# Minibinder variants against a fungal lipase-type domain

The target is a fungal lipase-type domain-containing protein.

Target sequence: MNQRILLITGWGGGTKLLNALQQALQQQGHEVVLINIFNALDQSVLQQQVEQAKDFDVICGWSLGGQLASLLVEQIKQQYQQQKVLITLASNPCFVANAEWQTAMSQTTFHNFKQSFEHDAIATLKKFGFMVCQGSATTREDFVHLQSLIQPQNLELLKQGLACLEQLNNVAILNNYAGKQYHIFAQQDFLVSHKVYEKFKNFTAKFLDVELVNGSHGVPVFDFLSLSDKICQYLQKIE

Starting binder: MTIKESLDYMVKTGRLNLQKAKEEIEDWARENGKSEDDADALLEQFLALFWEFPDDENLDKYLADFDQ

The two are predicted to dock like this:
């Protein structure tokens, strides 16, 4: 069955990073709209995105895009009583650790990352891109490939994305979401620990499946065929 | 060279390899009877230090080491 998929990229690099995944899903017969991150902390921006997202069957996001996808499915359920399929790729419902969710970046590490970005955004983005590729057996080749796909980003949008990473906490949202949700984590991910996968297995959500694959945080870029196949397998189960 | 000295060298010279750092920390933990939580804490301290030094020169040196 052909699905309409909204695909949301991650922080820092723009949409070309997911062009191959988009194309692989389209070759499987799906309609795929690929978008950049947006400022979910601005209620009018979030609402505009909800109005567009409600016309999709599946909302899928990578990293920060996974947090944004999670907010969209919650808002669509609350406002329109529609249960969209949620798929997240190498995402964390909460990227900064707190007393109730410790499988995330420490507050000290995130503070230092933010300060680094404020000091030299270009250097920090390159270093961040390098972190995306760490853990892979082909890290150097992956980094060269990643860099060839990165697009210059609006500085204000990048700051808004950092604020989203710092403030969004979707743990309760995902644990309580009644729609079907599928989460793929990467074993060698240095930005989202595989321990997040273990925490998800304890969620009590009615229709939640998790999977741990080999690869870095960049698995949606570098293993797009394998991820496309897994996504399509999930969508066949919806029937 | 101690594990702390090795990690500090990586940060200060820009010769950062996170997979290698993780492996060295895990080896250290195994060799010293430390828990997985102890290894995770050390890796977290290393990652915090990593972000303190976003020097383009250090990053370029790191990329050059990948060519070796």
């Amino acid at each position: 069955m052909n699905q309409r998929i909204l695909l949301i990229t991650g922080w820092g690099g723009g949409t070309k990073l997911l062009n191959a995944l988009q194309q692989a899903l389209q070759q499987q017969g799906h309609e795929v709209v690929l978008i950049n991150i947006f400022n979910a902390l601005d209620q009018s921006v979030l609402q505009q995105q909800v109005e567009q997202a409600k016309d999709f069957d599946v909302i899928c996001g990578w990293s920060l895009g996974g947090q944004l996808a999670s907010l969209l499915v919650e808002q669509i359920k609350q406002q329109y009583q529609q249960q969209k399929v949620l798929i997240t790729l190498a995402s964390n419902p909460c990227f900064v650790a707190n007393a109730e969710w410790q499988t995330a970046m420490s507050q000290t590490t995130f503070h230092n990352f933010k300060q680094s970005f404020e000091h030299d955004a270009i250097a920090t983005l390159k270093k961040f891109g390098f972190m995306v590729c760490q853990g892979s057996a082909t890290t150097r080749e992956d980094f060269v490939h990643l860099q060839s796909l990165i697009q210059p980003q609006n500085l204000e949008l990048l700051k808004q994305g950092l604020a989203c990473l710092e403030q969004l906490n979707n743990v309760a949202i995902l644990n309580n979401y009644a729609g079907k949700q599928y989460h793929i984590f990467a074993q060698q991910d240095f930005l989202v620990s595989h321990k997040v996968y273990e925490k998800f297995k304890n969620f009590t959500a009615k229709f939640l499946d998790v999977e741990l694959v080999n690869g870095s945080h960049g698995v949606p870029v570098f293993d797009f065929l394998s991820l496309s196949d897994k996504i399509c397998q999930y969508l066949q189960k919806i029937e | 060279m101690t594990i702390k000295e090795s990690l500090d060298y990586m940060v200060k010279t820009g010769r950062l390899n996170l997979q290698k750092a993780k492996e060295e920390i895990e080896d250290w933990a195994r060799e010293n009877g430390k828990s997985e939580d102890d290894a995770d804490a050390l890796l977290e301290q290393f990652l915090a230090l990593f972000w303190e030094f976003p020097d383009d020169e250090n990053l370029d040196k790191y990329l050059a080491d990948f060519d070796q």

All structures here are computer models, and every binding effect is predicted from them, not measured.

## D to P at position 56

The variant with D to P at position 56 is predicted to keep about the same affinity. In the binder's fourth helix, D56 has no consistent partner, whereas proline rests against the target's A123. That small nonpolar contact brings no clear benefit, so the parent sequence, the best design so far, is unchanged.

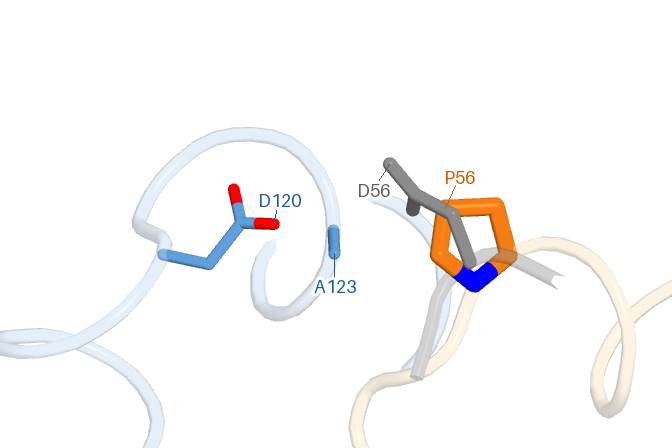
D to P at position 56, with the old side chain gray, the new one orange and target residues D120 and A123 blue. In every panel, a dashed line is a polar contact in that particular model; the discussion ignores those that don't recur across predictions.

## L to I at position 47

Against the target, L to I at position 47 performs far better than the parent sequence in the predictions. Both side chains, in the binder's third helix, only graze the target's T109 and M131, so the contacts don't explain the gain. I47 is carried forward.

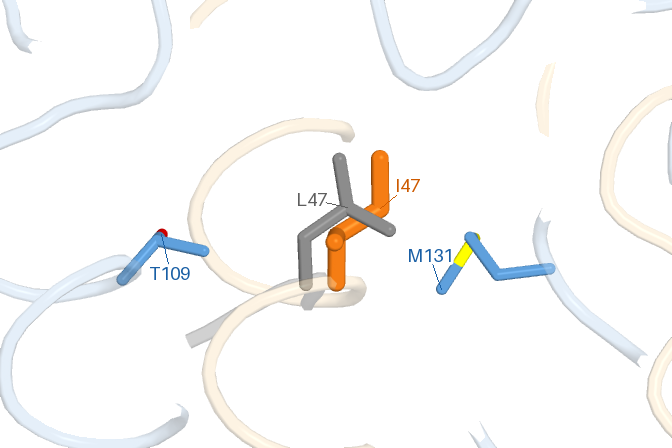
L to I at position 47, beside target T109 and M131.

## E to T at position 52

Incorporating E to T at position 52 is expected to reduce affinity sharply. This third-helix residue still touches the target's N112 but loses its hydrogen bond there. Binder L16 also loses target F130 and Q134, although binder F50, W51 and F53 gain contacts with target F130 or K127. The cost may come from this wider rearrangement, and the variant is set aside.

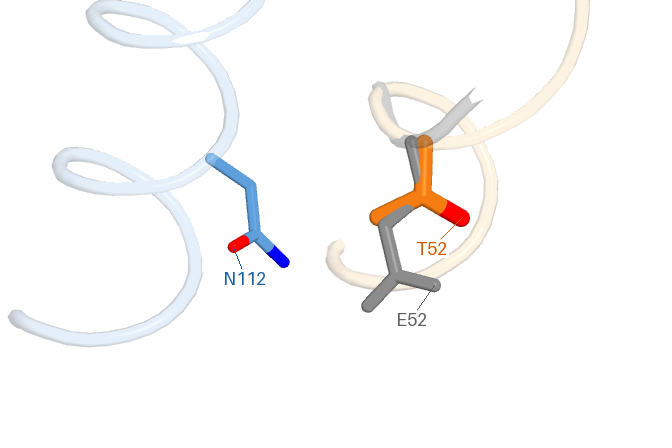
E to T at position 52, beside target N112.

## Q to F at position 19, E to S at position 52

According to the structural model, Q to F at position 19 with E to S at position 52 greatly decreases binding. In the binder's second helix, F19 only skims the target, as glutamine does. The short S52 gives up the hydrogen bond to target N112, the binder shifts, and its L16 stops packing against target F130 and Q134. Either mutation could be responsible, and neither is kept.

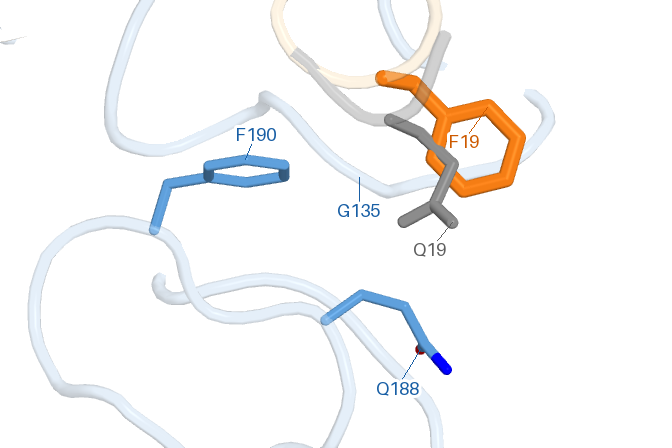
Q to F at position 19, with target G135, Q188 and F190.

## D to Q at position 40

The variant with D to Q at position 40 loses predicted affinity. D40, in the binder's third helix, forms a salt bridge with the target's K195, which neutral glutamine merely brushes. Binder E44 also loses its hydrogen bonds to target S106 and T109, suggesting that the charge pair helps seat this helix. D40 stays.

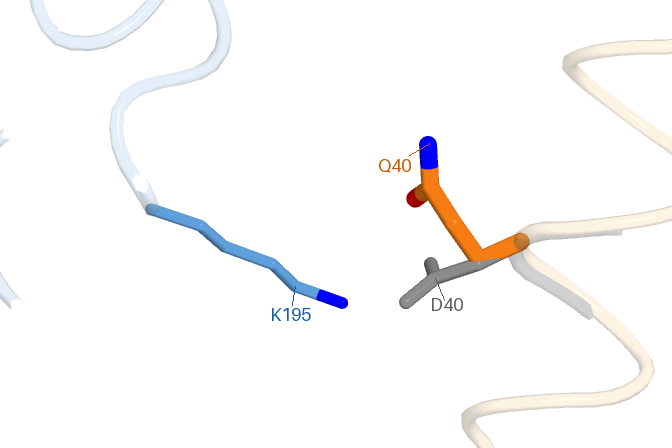
D to Q at position 40, beside target K195.

## A to T at position 48, W to I at position 51

Combining A to T at position 48 with W to I at position 51 is predicted to perform far worse than the parent sequence. In the binder's third helix, A48 lies against target T109, while W51 spreads across target N112, F113, T124, K127, F128 and M131. The variant cannot be placed reliably on the target and is dropped. Losing the broad ring is a plausible cause, though threonine may contribute.

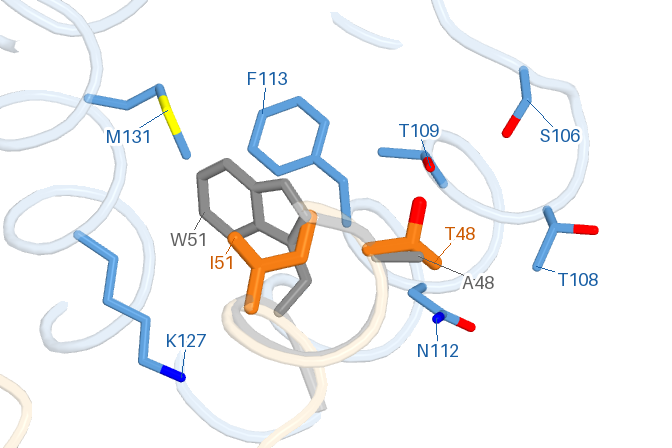
W to I at position 51 and A to T at position 48, overlaid on the earlier pose near target T109, N112, F113, K127 and M131.

## G to V at position 14, K to L at position 22

Introducing G to V at position 14 and K to L at position 22 is expected to cut affinity severely. Binder G14 sits in a loop that grazes target F130, and K22, in the second helix, leans on target F190. The model finds no dependable binding arrangement for the variant. Valine may strain a turn that suits glycine, but the two effects cannot be separated, and both mutations are discarded.

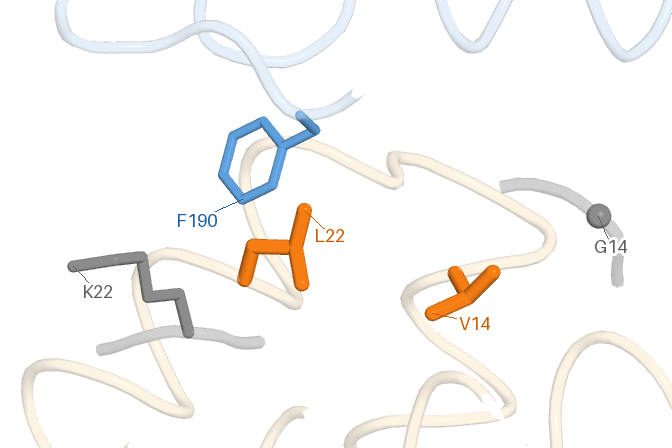
K to L at position 22 and G to V at position 14, overlaid on the earlier pose with target F190.

## F to L at position 50, E to T at position 52

In the model, F to L at position 50 with E to T at position 52 increases binding. In the third helix, L50 keeps the backbone hydrogen bond to target K127 but gives up the ring's packing against K127 and M131. T52 again touches target N112 without a hydrogen bond.

These contacts don't explain the improvement. Since T52 alone fares far worse, leucine appears to make the difference in that setting, although it is not tested alone. Both mutations join the parent sequence.

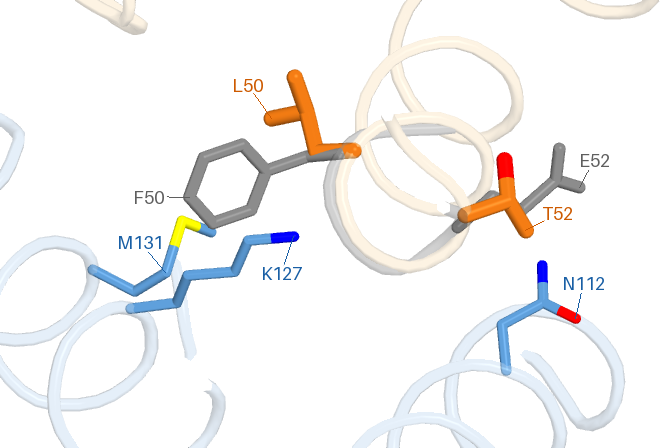
F to L at position 50 and E to T at position 52, with target N112, K127 and M131.

## A to K at position 64, D to K at position 65

The variant with A to K at position 64 and D to K at position 65 gains predicted affinity. Neither fourth-helix position makes lasting contact with the target, before or after. The lysines make an acidic binder less negative, so an indirect effect through charge or helix stability is possible. Both are carried forward.

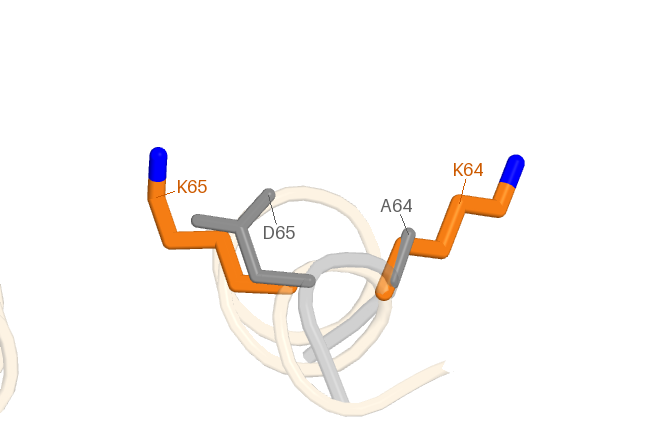
A to K at position 64 and D to K at position 65, with no target residue close enough to draw.

## K to W at position 22, W to M at position 51

Against the target, K to W at position 22 with W to M at position 51 is computed to fare far worse than the parent sequence. W22 preserves the contact with target F190. Methionine reaches target F113 and M131 but loses N112, T124, K127 and F128, and binder A48 loses its backbone hydrogen bond to N112. The reduced coverage at position 51 is the likelier cause, though it is not isolated. Neither mutation is kept.

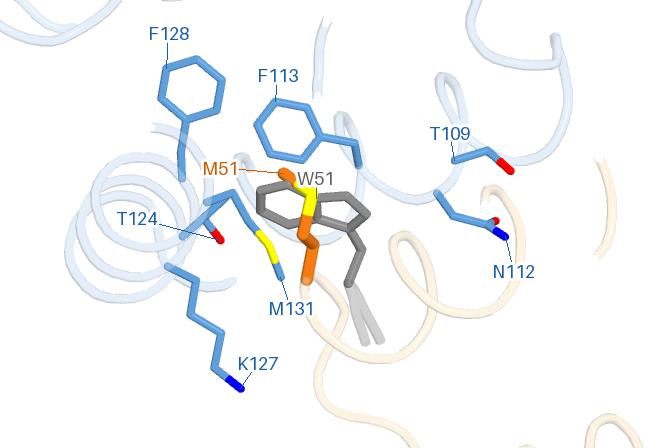
W to M at position 51, with target residues including F113, T124, K127, F128 and M131.

## Q to F at position 19

Incorporating Q to F at position 19 alone is predicted to lower affinity steeply. In the current parent sequence, Q19 rests against the target's F190. Pairing two aromatic rings might look attractive, but F19 makes only glancing contact, perhaps because its rigid ring fits less easily. A new contact between binder F53 and target S116 does not compensate, and Q19 stays.

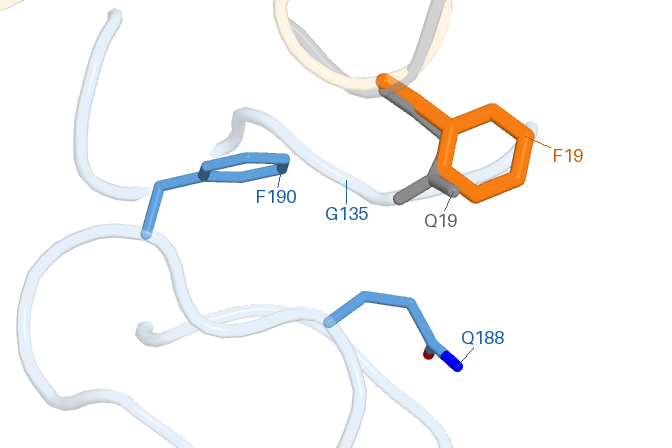
Q to F at position 19, near target G135, Q188 and F190.

## W to F at position 51, F to D at position 53

According to the model, W to F at position 51 with F to D at position 53 strongly decreases binding. The smaller ring contacts target T109, F113 and M131, covering less of the site, and the backbone hydrogen bond to target S116 disappears. In the following binder loop, D53 trades packing against target A123 and K127 for a salt bridge with K127. The charge pair apparently cannot offset the combined losses, so both mutations are dropped.

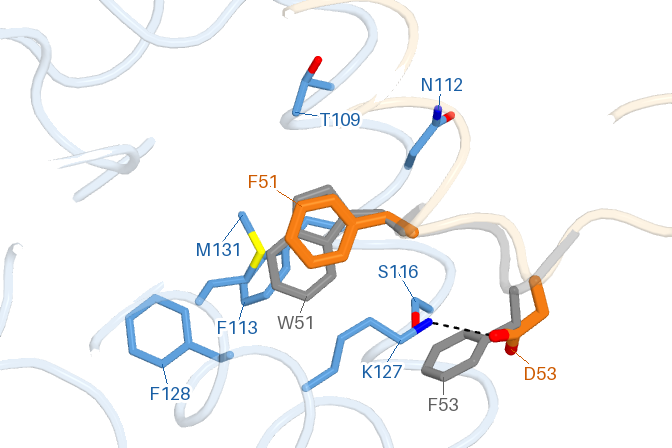
W to F at position 51 and F to D at position 53, with target residues including T109, F113, S116, K127 and M131.

## L to A at position 50

The variant with L to A at position 50 suffers a large loss of predicted affinity. The backbone hydrogen bond to target K127 survives, but binder L16, Q19 and E44 lose contacts with target Q134, F190 and S106, respectively. Binder W51 picks up target M105 and L191. Leucine's bulk may help position the rest of the interface, and L50 stays.

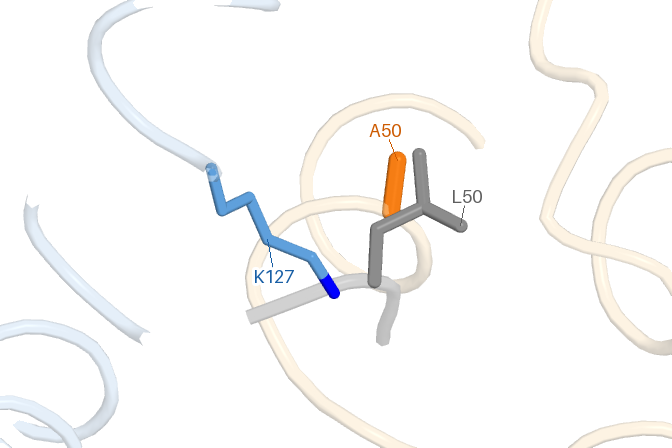
L to A at position 50, beside target K127.

## I to V at position 47, F to R at position 53

Pairing I to V at position 47 with F to R at position 53 performs worse than the parent sequence in the predictions. Valine loses a faint contact with target F190, while arginine exchanges packing against target A123 and K127 for a hydrogen bond to H119. Binder W51 also loses target S116 and T124. Either mutation could account for the decline, and neither is retained.

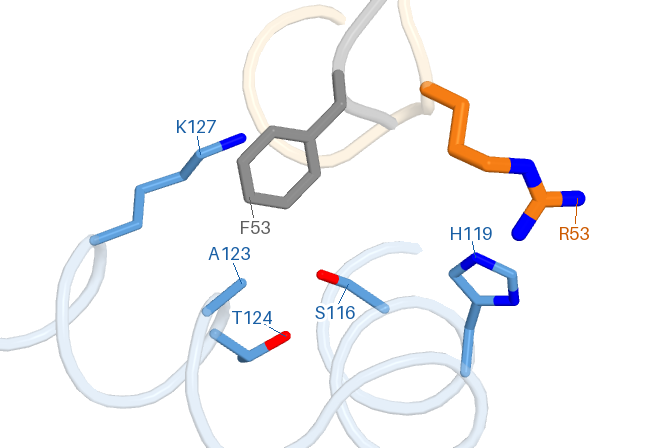
F to R at position 53, with target S116, H119, A123, T124 and K127.

## F to V at position 53

Introducing F to V at position 53 is expected to reduce affinity greatly. Phenylalanine lies against the target's A123 and K127, whereas valine makes no persistent contact. Being nonpolar is apparently not enough here without the reach of a larger side chain. F53 stays.

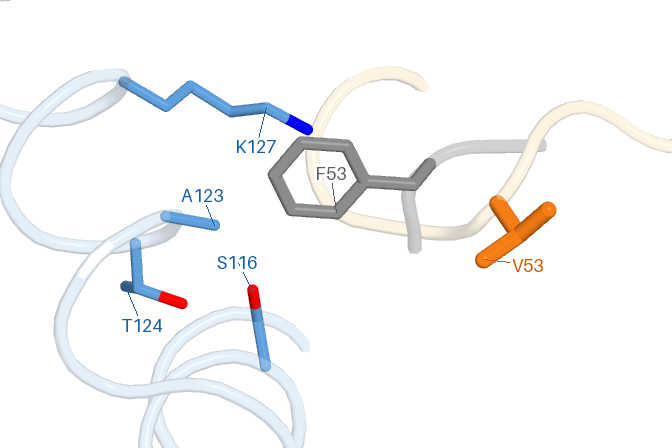
F to V at position 53, with target S116, A123, T124 and K127.

## The resulting binder

The best design carries L to I at position 47, F to L at position 50, E to T at position 52, A to K at position 64 and D to K at position 65. It is predicted to bind far better than the start, with a confidently modelled interface.

Final sequence: MTIKESLDYMVKTGRLNLQKAKEEIEDWARENGKSEDDADALLEQFIALLWTFPDDENLDKYLKKFDQ

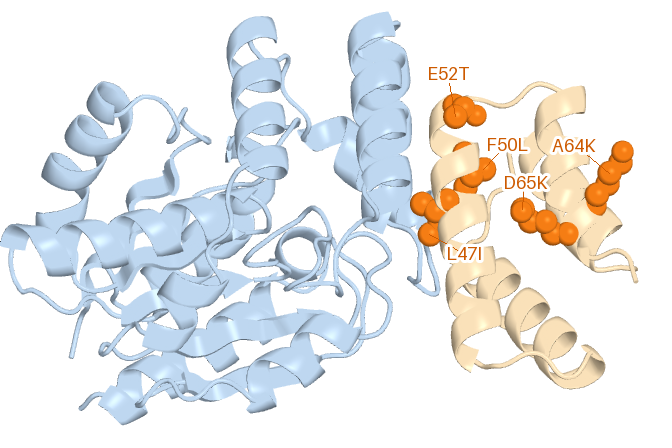
The final complex, with the target pale blue, the binder pale orange and the mutated side chains as orange spheres.

## What this target wants

The predictions favor a broad tryptophan at binder position 51, spanning the target patch around F113, K127, F128 and M131, and phenylalanine at 53 against target A123 and K127. They also favor an acidic residue at 40 opposite target K195. Binder E44 adds hydrogen bonds to target S106 and T109, while binder L16, L18, Q19 and K22 cover the region around target Q134 and F190.

In support, the models prefer isoleucine at 47, leucine at 50 paired with threonine at 52, and the lysine pair at 64 and 65. They argue against shrinking W51, though it is only changed alongside other residues. The clearest changes to avoid are valine at 53, alanine at 50, phenylalanine at 19, neutralizing D40, and threonine at 52 while F50 remains.